The starting design is a 64-residue minibinder that lays two helices against a largely helical patch of its target, a DUF1905 domain-containing protein from Flavobacteriia.

Target: MKDKQIYDFSAVIERLDGDWAWDFVEVPPSIVEEIRTKKWKRLCVALEELTAHSCALLPLSEGRRGIMISQARQKELGIFLGAWIHLRVWEDQSKYGMPVPKELQELFEFDPAIEAAFEKLLPGRRRNYLHHIASAKTEATRTKRVLKLLKDLGIESVG

Starting binder: SLEAREEAKNRFFRAANRALNREARRKGARTMEEGVEPDDVRLAYKVKRIFEERFRQMKREAAQ

This is the structural model for those sequences.
């Protein structure tokens, strides 16, 4: 659904105080409230002309929220701390923060209990499995990685 | 529908069989058993048996 609400804003790249070298932009409070009201869990974020990526809002002090800006993205744009950038944000509608590879989707279609087991994993672990499967360039390797996921979920021992 | 779920299962296992055969051929094996880790073959067959039994159970539940 490409016609979902998109929020546009410009913001300056800041750095968190302390031991962390995290760069971020603050999201305007009005947009934070819209996101909270709509209950968006993850965002797609496009920085200037770059391809969008998925992220969650970064908690800042006093209920404020930010978006982390990686060093790699800053390098791509030729910018750095203190630069103004334009952002577009919208809801990441993927169920797990990235697409489910077709080989795994087939199993979820076959038996919803398999997806229920997958959902019991912590969200970061779910994304790691999806990335590992999707990163394979061949159907053969992706399928073998799906079989390993089923083993890790205990599917082979249920029967 | 049960038909769609069975088709999804069958698509997955056709892909699994292709994956095991492709790996065997890459290693120069004459048969799948020669070129693929025995654990990979056992895992695939075990999962297939479980899913076939699950599908039979789905049919029984739908008949109620």
């Amino acid at each position: 659904m490409k016609d979902k609400q998109i929020y546009d804003f410009s913001a300056v790249i800041e750095r968190l105080d302390g031991d962390w070298a995290w760069d971020f932009v603050e999201v305007p409070p009005s947009i934070v409230e819209e996101i909270r009201t709509k209950k968006w869990k993850r965002l797609c974020v496009a920085l200037e002309e770059l391809t969008a990526h998925s992220c969650a809002l970064l908690p800042l002090s006093e209920g404020r929220r930010g978006i982390m800006i990686s060093q790699a993205r800053q390098k791509e744009l030729g910018i750095f701390l203190g630069a103004w950038i334009h952002l577009r944000v919208w809801e990441d509608q993927s169920k797990y923060g990235m697409p489910v590879p077709k080989e795994l989707q087939e199993l979820f279609e076959f038996d919803p209990a398999i997806e229920a087991a997958f959902e019991k994993l912590l969200p970061g672990r779910r994304r790691n499995y999806l990335h590992h499967i999707a990163s394979a360039k061949t159907e053969a390797t992706r399928t073998k990685r799906v079989l390993k996921l089923l083993k890790d979920l205990g599917i082979e021992s249920v029967g | 529908s049960l038909e769609a779920r069975e088709e999804a299962k069958n698509r997955f296992f056709r892909a699994a069989n292709r994956a095991l055969n492709r790996e065997a051929r890459r290693k120069g094996a004459r048969t799948m058993e020669e070129g693929v880790e025995p654990d990979d073959v056992r895992l695939a067959y075990k999962v297939k048996r479980i899913f076939e039994e699950r599908f039979r159970q789905m049919k029984r539940e739908a008949a109620q």

On the binder's first helix, Phe12 rests on the target's Leu107, Thr143, Val146 and Leu147. On the second, Phe51 meets a neighbouring hydrophobic surface. Both helices close around the target's Phe110, and salt bridges line the edges.

All structures and binding outcomes here come from computed predictions, not from measurements. Each variant is compared with the reference, the best design so far, which at first is the starting design. Substitutions are always in the binder.

Q: Asp40 forms a salt bridge with the target's Lys144, while Arg54 pairs with target Asp111 and leans on Phe110. What does Asp40→Leu + Arg54→Glu do?

A: The pair is predicted to be severely damaging, and the variant cannot be placed reliably on the target. Both salt bridges are probably lost, and Glu54 may repel the target's Asp111, but the two effects cannot be separated.

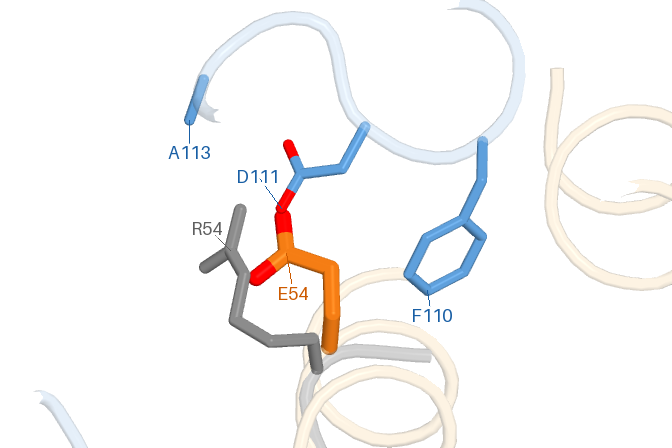
Arg54→Glu, overlaid on the reference pose, with the old side chain in gray, the new one in orange and target Phe110, Asp111 and Ala113 in blue. In every panel, a dashed line is a polar contact in that particular model; the discussion ignores those that don't recur across predictions.

Q: Early in the first helix, Arg5 lies against the target's Phe110 and hydrogen-bonds to its backbone. How does Arg5→Phe fare?

A: It is predicted to be highly deleterious, with no dependable binding mode. Phenylalanine offers a packing surface but no side-chain hydrogen-bond donor, which suggests that the bond to the target backbone helps anchor this end of the helix.

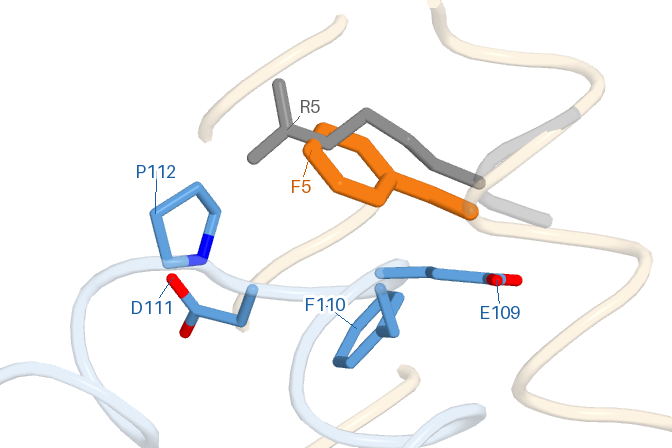
Arg5→Phe, overlaid on the reference pose, beside target Glu109, Phe110, Asp111 and Pro112.

Q: Val47, on the second helix, touches the target's Leu147. What follows from Val47→Tyr?

A: This substitution is predicted to be beneficial, and the variant becomes the reference. Tyr47 keeps the contact with Leu147, reaches the target's Leu150 and Ile155, and hydrogen-bonds to the backbone of Leu150, Lys151 and Ile155. Tyrosine seems to suit this spot, where a target helix gives way to a loop: its ring covers hydrophobic side chains while its hydroxyl meets exposed backbone.

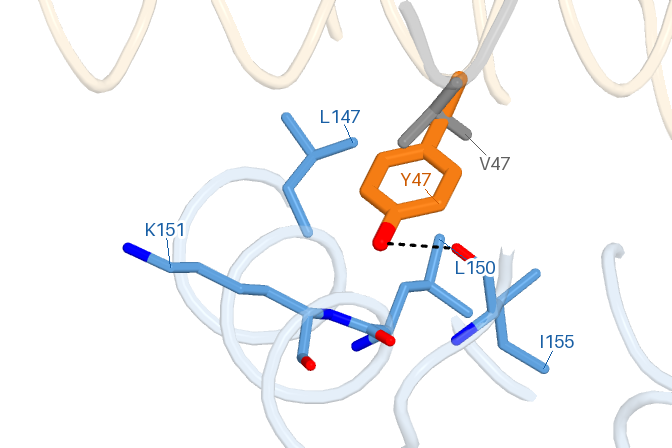
Val47→Tyr with target Leu147, Leu150, Lys151 and Ile155.

Q: Neither Arg22 on the first helix nor Asp39 on the second has a lasting contact with the target. What is the effect of Arg22→Met + Asp39→Glu?

A: Together they are predicted to be helpful, and both join the reference. Met22 still finds no steady partner, whereas Glu39 forms a salt bridge with the target's Lys151. The longer reach of glutamate is a plausible cause, although neither substitution is tested alone.

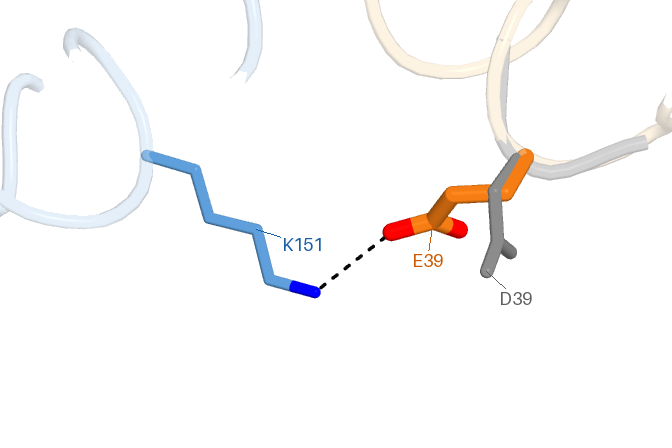
Asp39→Glu with target Lys151.

Q: Lys9 lies on the target's Phe110, and Phe12 sits among target Glu103, Leu107, Thr143, Val146 and Leu147. What happens with Lys9→Glu + Phe12→Tyr?

A: The changes are predicted to be strongly harmful, and no trustworthy complex emerges. The added hydroxyl may fit poorly in a mostly hydrophobic site, or Glu9 may be repelled by the acidic residues around target Phe110. Either or both could be responsible.

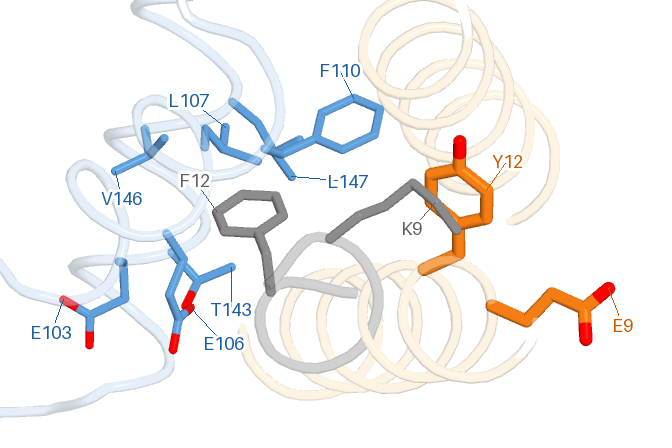
Lys9→Glu + Phe12→Tyr, overlaid on the reference pose, with target Glu103, Leu107, Phe110, Thr143, Val146 and Leu147.

Q: What about Lys9→Tyr alone, at the same contact with the target's Phe110?

A: It is predicted to be very damaging. Tyr9 still touches Phe110, and the binder's Arg54 gains a contact with target Val158, so the contacts do not explain the loss.

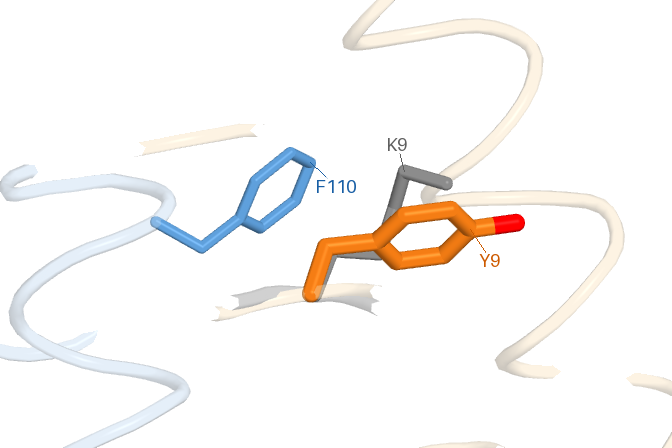
Lys9→Tyr with target Phe110.

Q: Tyr47 both covers the target's Leu147, Leu150 and Ile155 and bonds to the nearby backbone. How does Tyr47→Leu compare?

A: Leucine is predicted to be deleterious. It touches target Leu150, Ile155 and Glu156 but makes none of tyrosine's hydrogen bonds, and the binder's Lys46 trades its salt bridge with Glu156 for other contacts with that residue. Hydrophobic packing alone appears not to replace tyrosine.

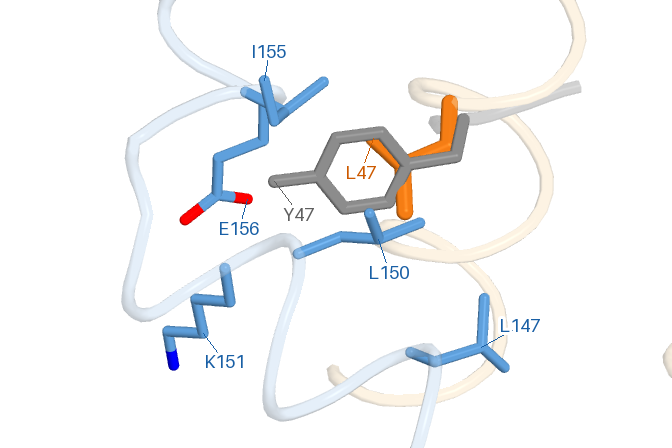
Tyr47→Leu with target Leu147, Leu150, Lys151, Ile155 and Glu156.

Q: Tyr47→His puts a smaller, polar ring against those same target side chains and backbone. What is the result?

A: The change is predicted to be harmful. His47 touches only the target's Leu150, tyrosine's hydrogen bonds to the backbone disappear, and binder Lys46 again loses its salt bridge. Histidine can form hydrogen bonds, but it is probably too short to reach these partners.

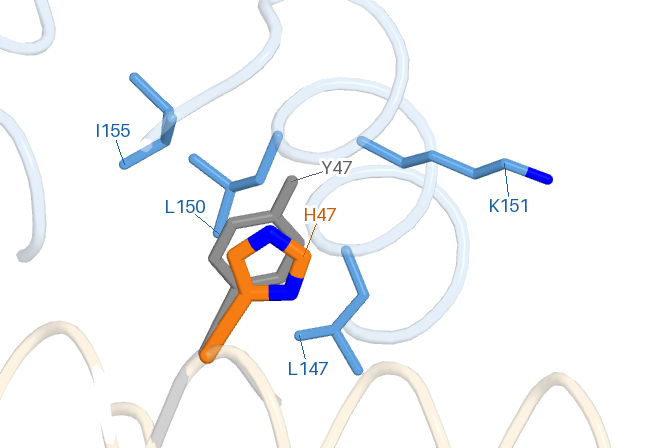
Tyr47→His, with the reference binder overlaid on the variant's pose, near target Leu147, Leu150, Lys151 and Ile155.

Q: Lys46 pairs with Glu156 in the target's loop, and Ile50 rests on that loop's Glu156 and Ser157. What does Lys46→Glu + Ile50→Leu bring?

A: This variant is predicted to be damaging. Glu46 has no stable partner, and Leu50 retains only Ser157. Turning an attractive charge pair into a repulsive one is a likely cost, though the altered shape at position 50 may also matter.

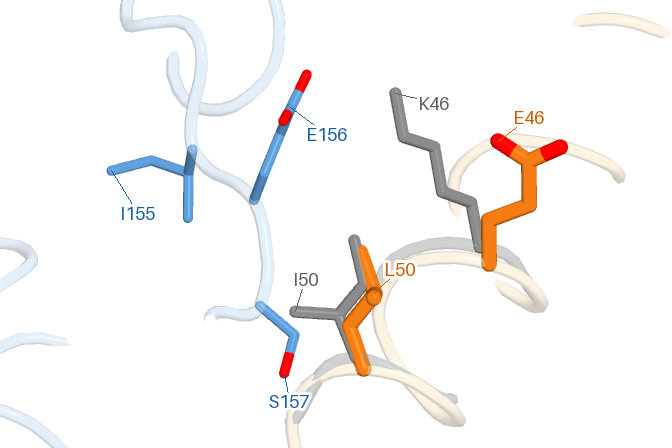
Lys46→Glu + Ile50→Leu with target Ile155, Glu156 and Ser157.

Q: Ala19, on the first helix, faces the target's Ala140. How does Ala19→Lys turn out?

A: It is predicted to be strongly deleterious. Lys19 touches target Ala140 and Lys144, but binder Glu23 loses its salt bridge to Lys144, and binder Phe51 slips off target Ile155. A long, positive side chain may crowd this close approach and disturb the like-charged Lys144.

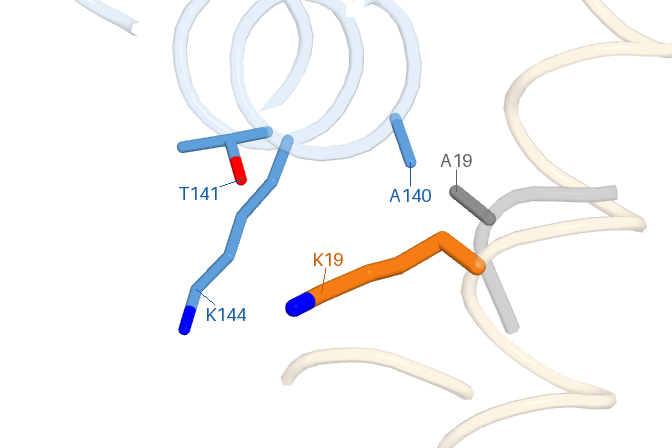
Ala19→Lys with target Ala140, Thr141 and Lys144.

Q: Ala44 only grazes the target's Leu147, while Phe51 nestles among target Leu107, Phe110, Ile114, Leu150 and Ile155. What comes of Ala44→Val + Phe51→Trp?

A: The combination is predicted to be very harmful. Val44 remains at the margin of the interface, Trp51 loses Ile155, and the binder's Tyr47 leaves target Leu147. Extra bulk at either position may shift the second helix out of its seat.

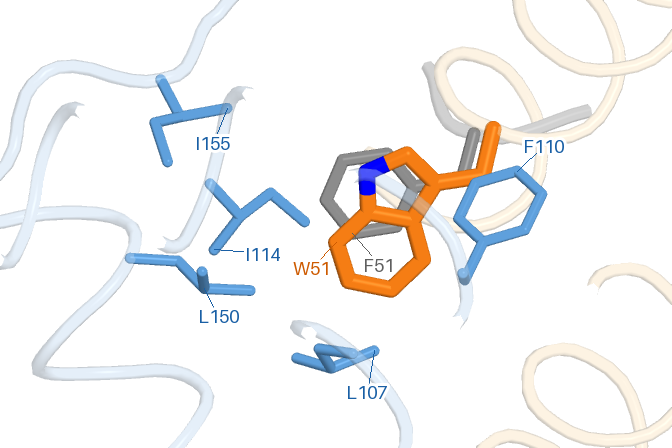
Phe51→Trp with target Leu107, Phe110, Ile114, Leu150 and Ile155.

Q: Ala8 sits against the target's Glu106, and Lys46 pairs with target Glu156. How does Ala8→Tyr + Lys46→Arg perform?

A: A severely damaging effect is predicted. Tyr8 spreads over target Glu106, Glu109 and Phe110, but binder Arg11 loses its salt bridge to Glu109, and Arg46 merely brushes target Ile155 and Glu156. The lost charge pairs may outweigh the added packing, with each substitution's share unknown.

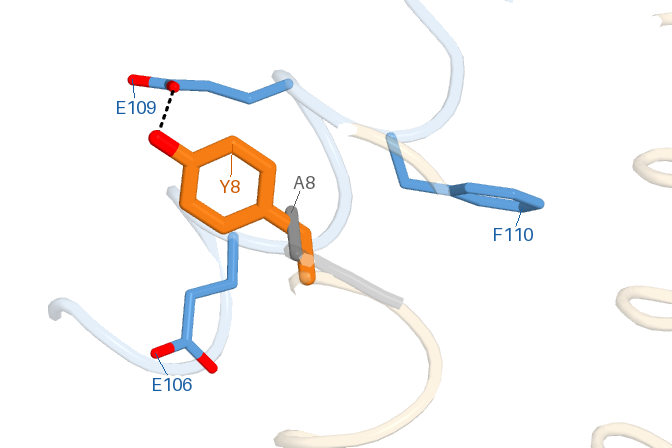
Ala8→Tyr with target Glu106, Glu109 and Phe110.

Q: Lys46→Val changes only the salt-bridge partner of the target's Glu156. What does it do?

A: Valine is predicted to be highly deleterious. It makes no persistent target contact, which points to the salt bridge as valuable. That cannot fully explain the size of the loss, since the variant containing Glu46 also lacks the bridge and suffers less.

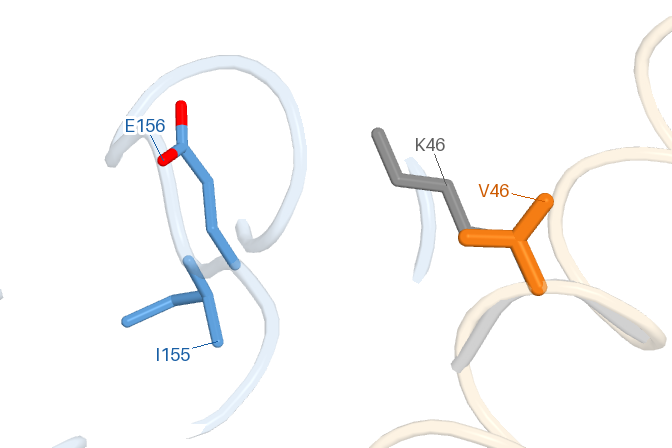
Lys46→Val with target Ile155 and Glu156.

Q: In the reference, Asp40 forms salt bridges with the target's Lys144 and Lys148, and Phe51 spans the hydrophobic surface from target Phe110 to Ile155. What is expected of Asp40→Trp + Phe51→Met?

A: The pair is predicted to be advantageous and is carried into the reference. Trp40 lies against Lys144, while Met51 touches just the target's Phe110 and Ile114. Binder Arg11 and Phe12 gain contacts with target Glu106, although the salt bridges of binder Asp40 and Glu23 are gone. Tryptophan may cover the lysine's hydrocarbon stem, and flexible methionine may let the helices settle, but neither can be credited alone.

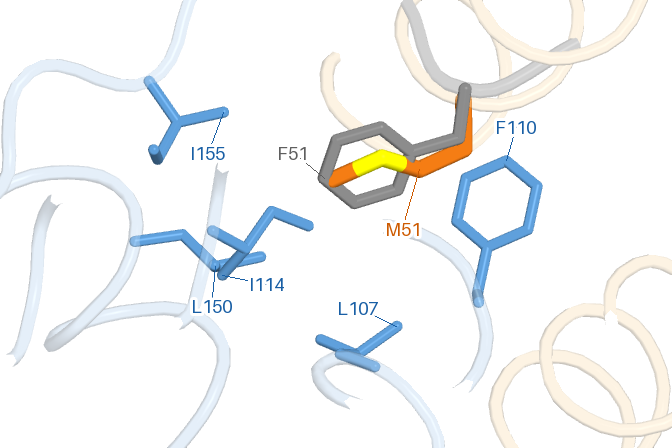
Phe51→Met with target Leu107, Phe110, Ile114, Leu150 and Ile155.

Q: Lys9 still rests on the target's Phe110. How does Lys9→Met fare?

A: It is predicted to be neutral, so the reference keeps lysine. Met9 makes the same contact, suggesting that the positive charge is dispensable here.

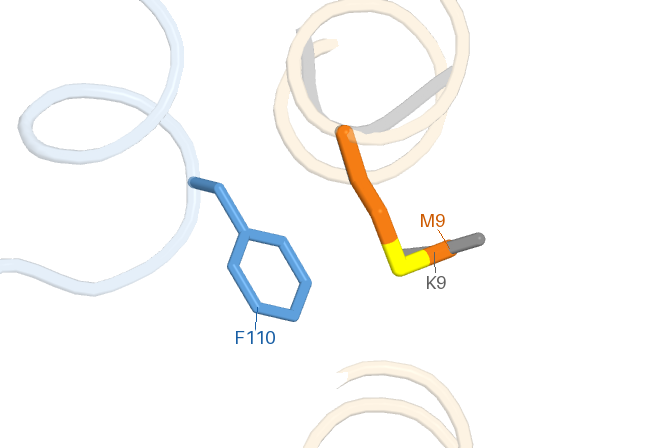
Lys9→Met with target Phe110.

Q: Ala44 skims the target's Leu147, and Met51 lies against target Phe110 and Ile114. What happens with Ala44→Tyr + Met51→Pro?

A: This combination is predicted to be severely harmful, and the binder's position on the target becomes uncertain. Proline lacks the backbone hydrogen-bond donor that a helix relies on, so it probably distorts the second helix. Tyrosine may also be too large for position 44, and the two effects cannot be told apart.

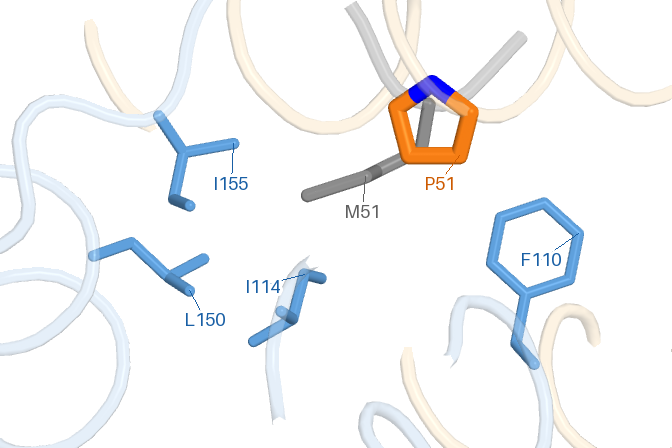
Met51→Pro with target Phe110, Ile114, Leu150 and Ile155.

Q: Lys9→Ile places a branched side chain where lysine touches the target's Phe110. What follows?

A: Isoleucine is predicted to be tolerated, with no clear gain, and the reference stands. Ile9 keeps the contact, while the first helix gains packing near target Ala140 and loses some near Glu106. Since lysine, methionine and isoleucine all serve, tyrosine's difficulty at position 9 may lie in its bulky ring, though it is tested on an earlier reference.

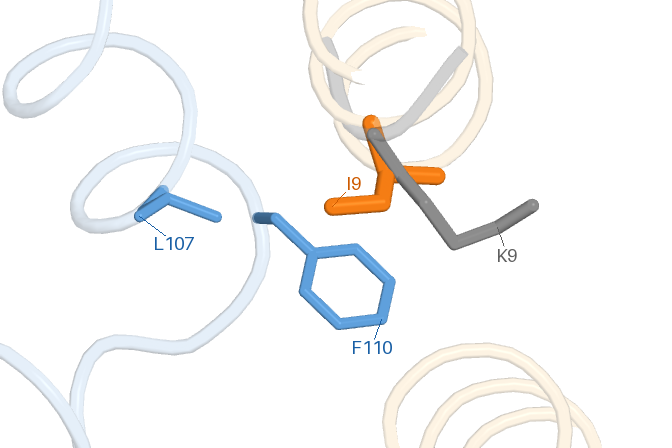
Lys9→Ile with target Leu107 and Phe110.

The best design overall carries Arg22→Met + Asp39→Glu + Asp40→Trp + Val47→Tyr + Phe51→Met. It is predicted to bind far better than the starting design, and its interface is modelled with confidence.

Final binder: SLEAREEAKNRFFRAANRALNMEARRKGARTMEEGVEPEWVRLAYKYKRIMEERFRQMKREAAQ

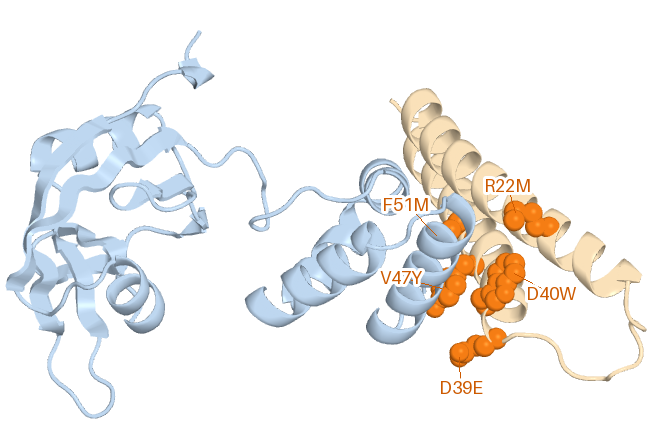
The whole final complex, with the target in pale blue, the binder in pale orange and the side chains that differ from the start as orange spheres.

For this target, the predictions favor a binder that surrounds target Phe110 and covers the hydrophobic surface around Leu107, Ile114, Leu147 and Leu150. On the binder's first helix, that means phenylalanine at 12, a hydrogen-bonding arginine at 5, small residues at 8 and 19, and lysine, methionine or isoleucine at 9. On the second, the clearest preference is tyrosine at 47, which both packs against the target and bonds to its backbone. Tryptophan at 40 and methionine at 51 are favored as a pair. Around the rim, the favored design matches charges: binder Glu39, Lys46 and Arg54 meet target Lys151, Glu156 and Asp111, respectively, while binder Arg11 and Arg18 meet target glutamates.

The predictions argue against phenylalanine at binder position 5, tyrosine at 9, lysine at 19, valine at 46, and valine, leucine or histidine at 47. On evidence from paired substitutions only, they also discourage acidic residues at 9, 46 and 54, tyrosine at 12, added bulk at 8, 44 and 51, and proline within the second helix.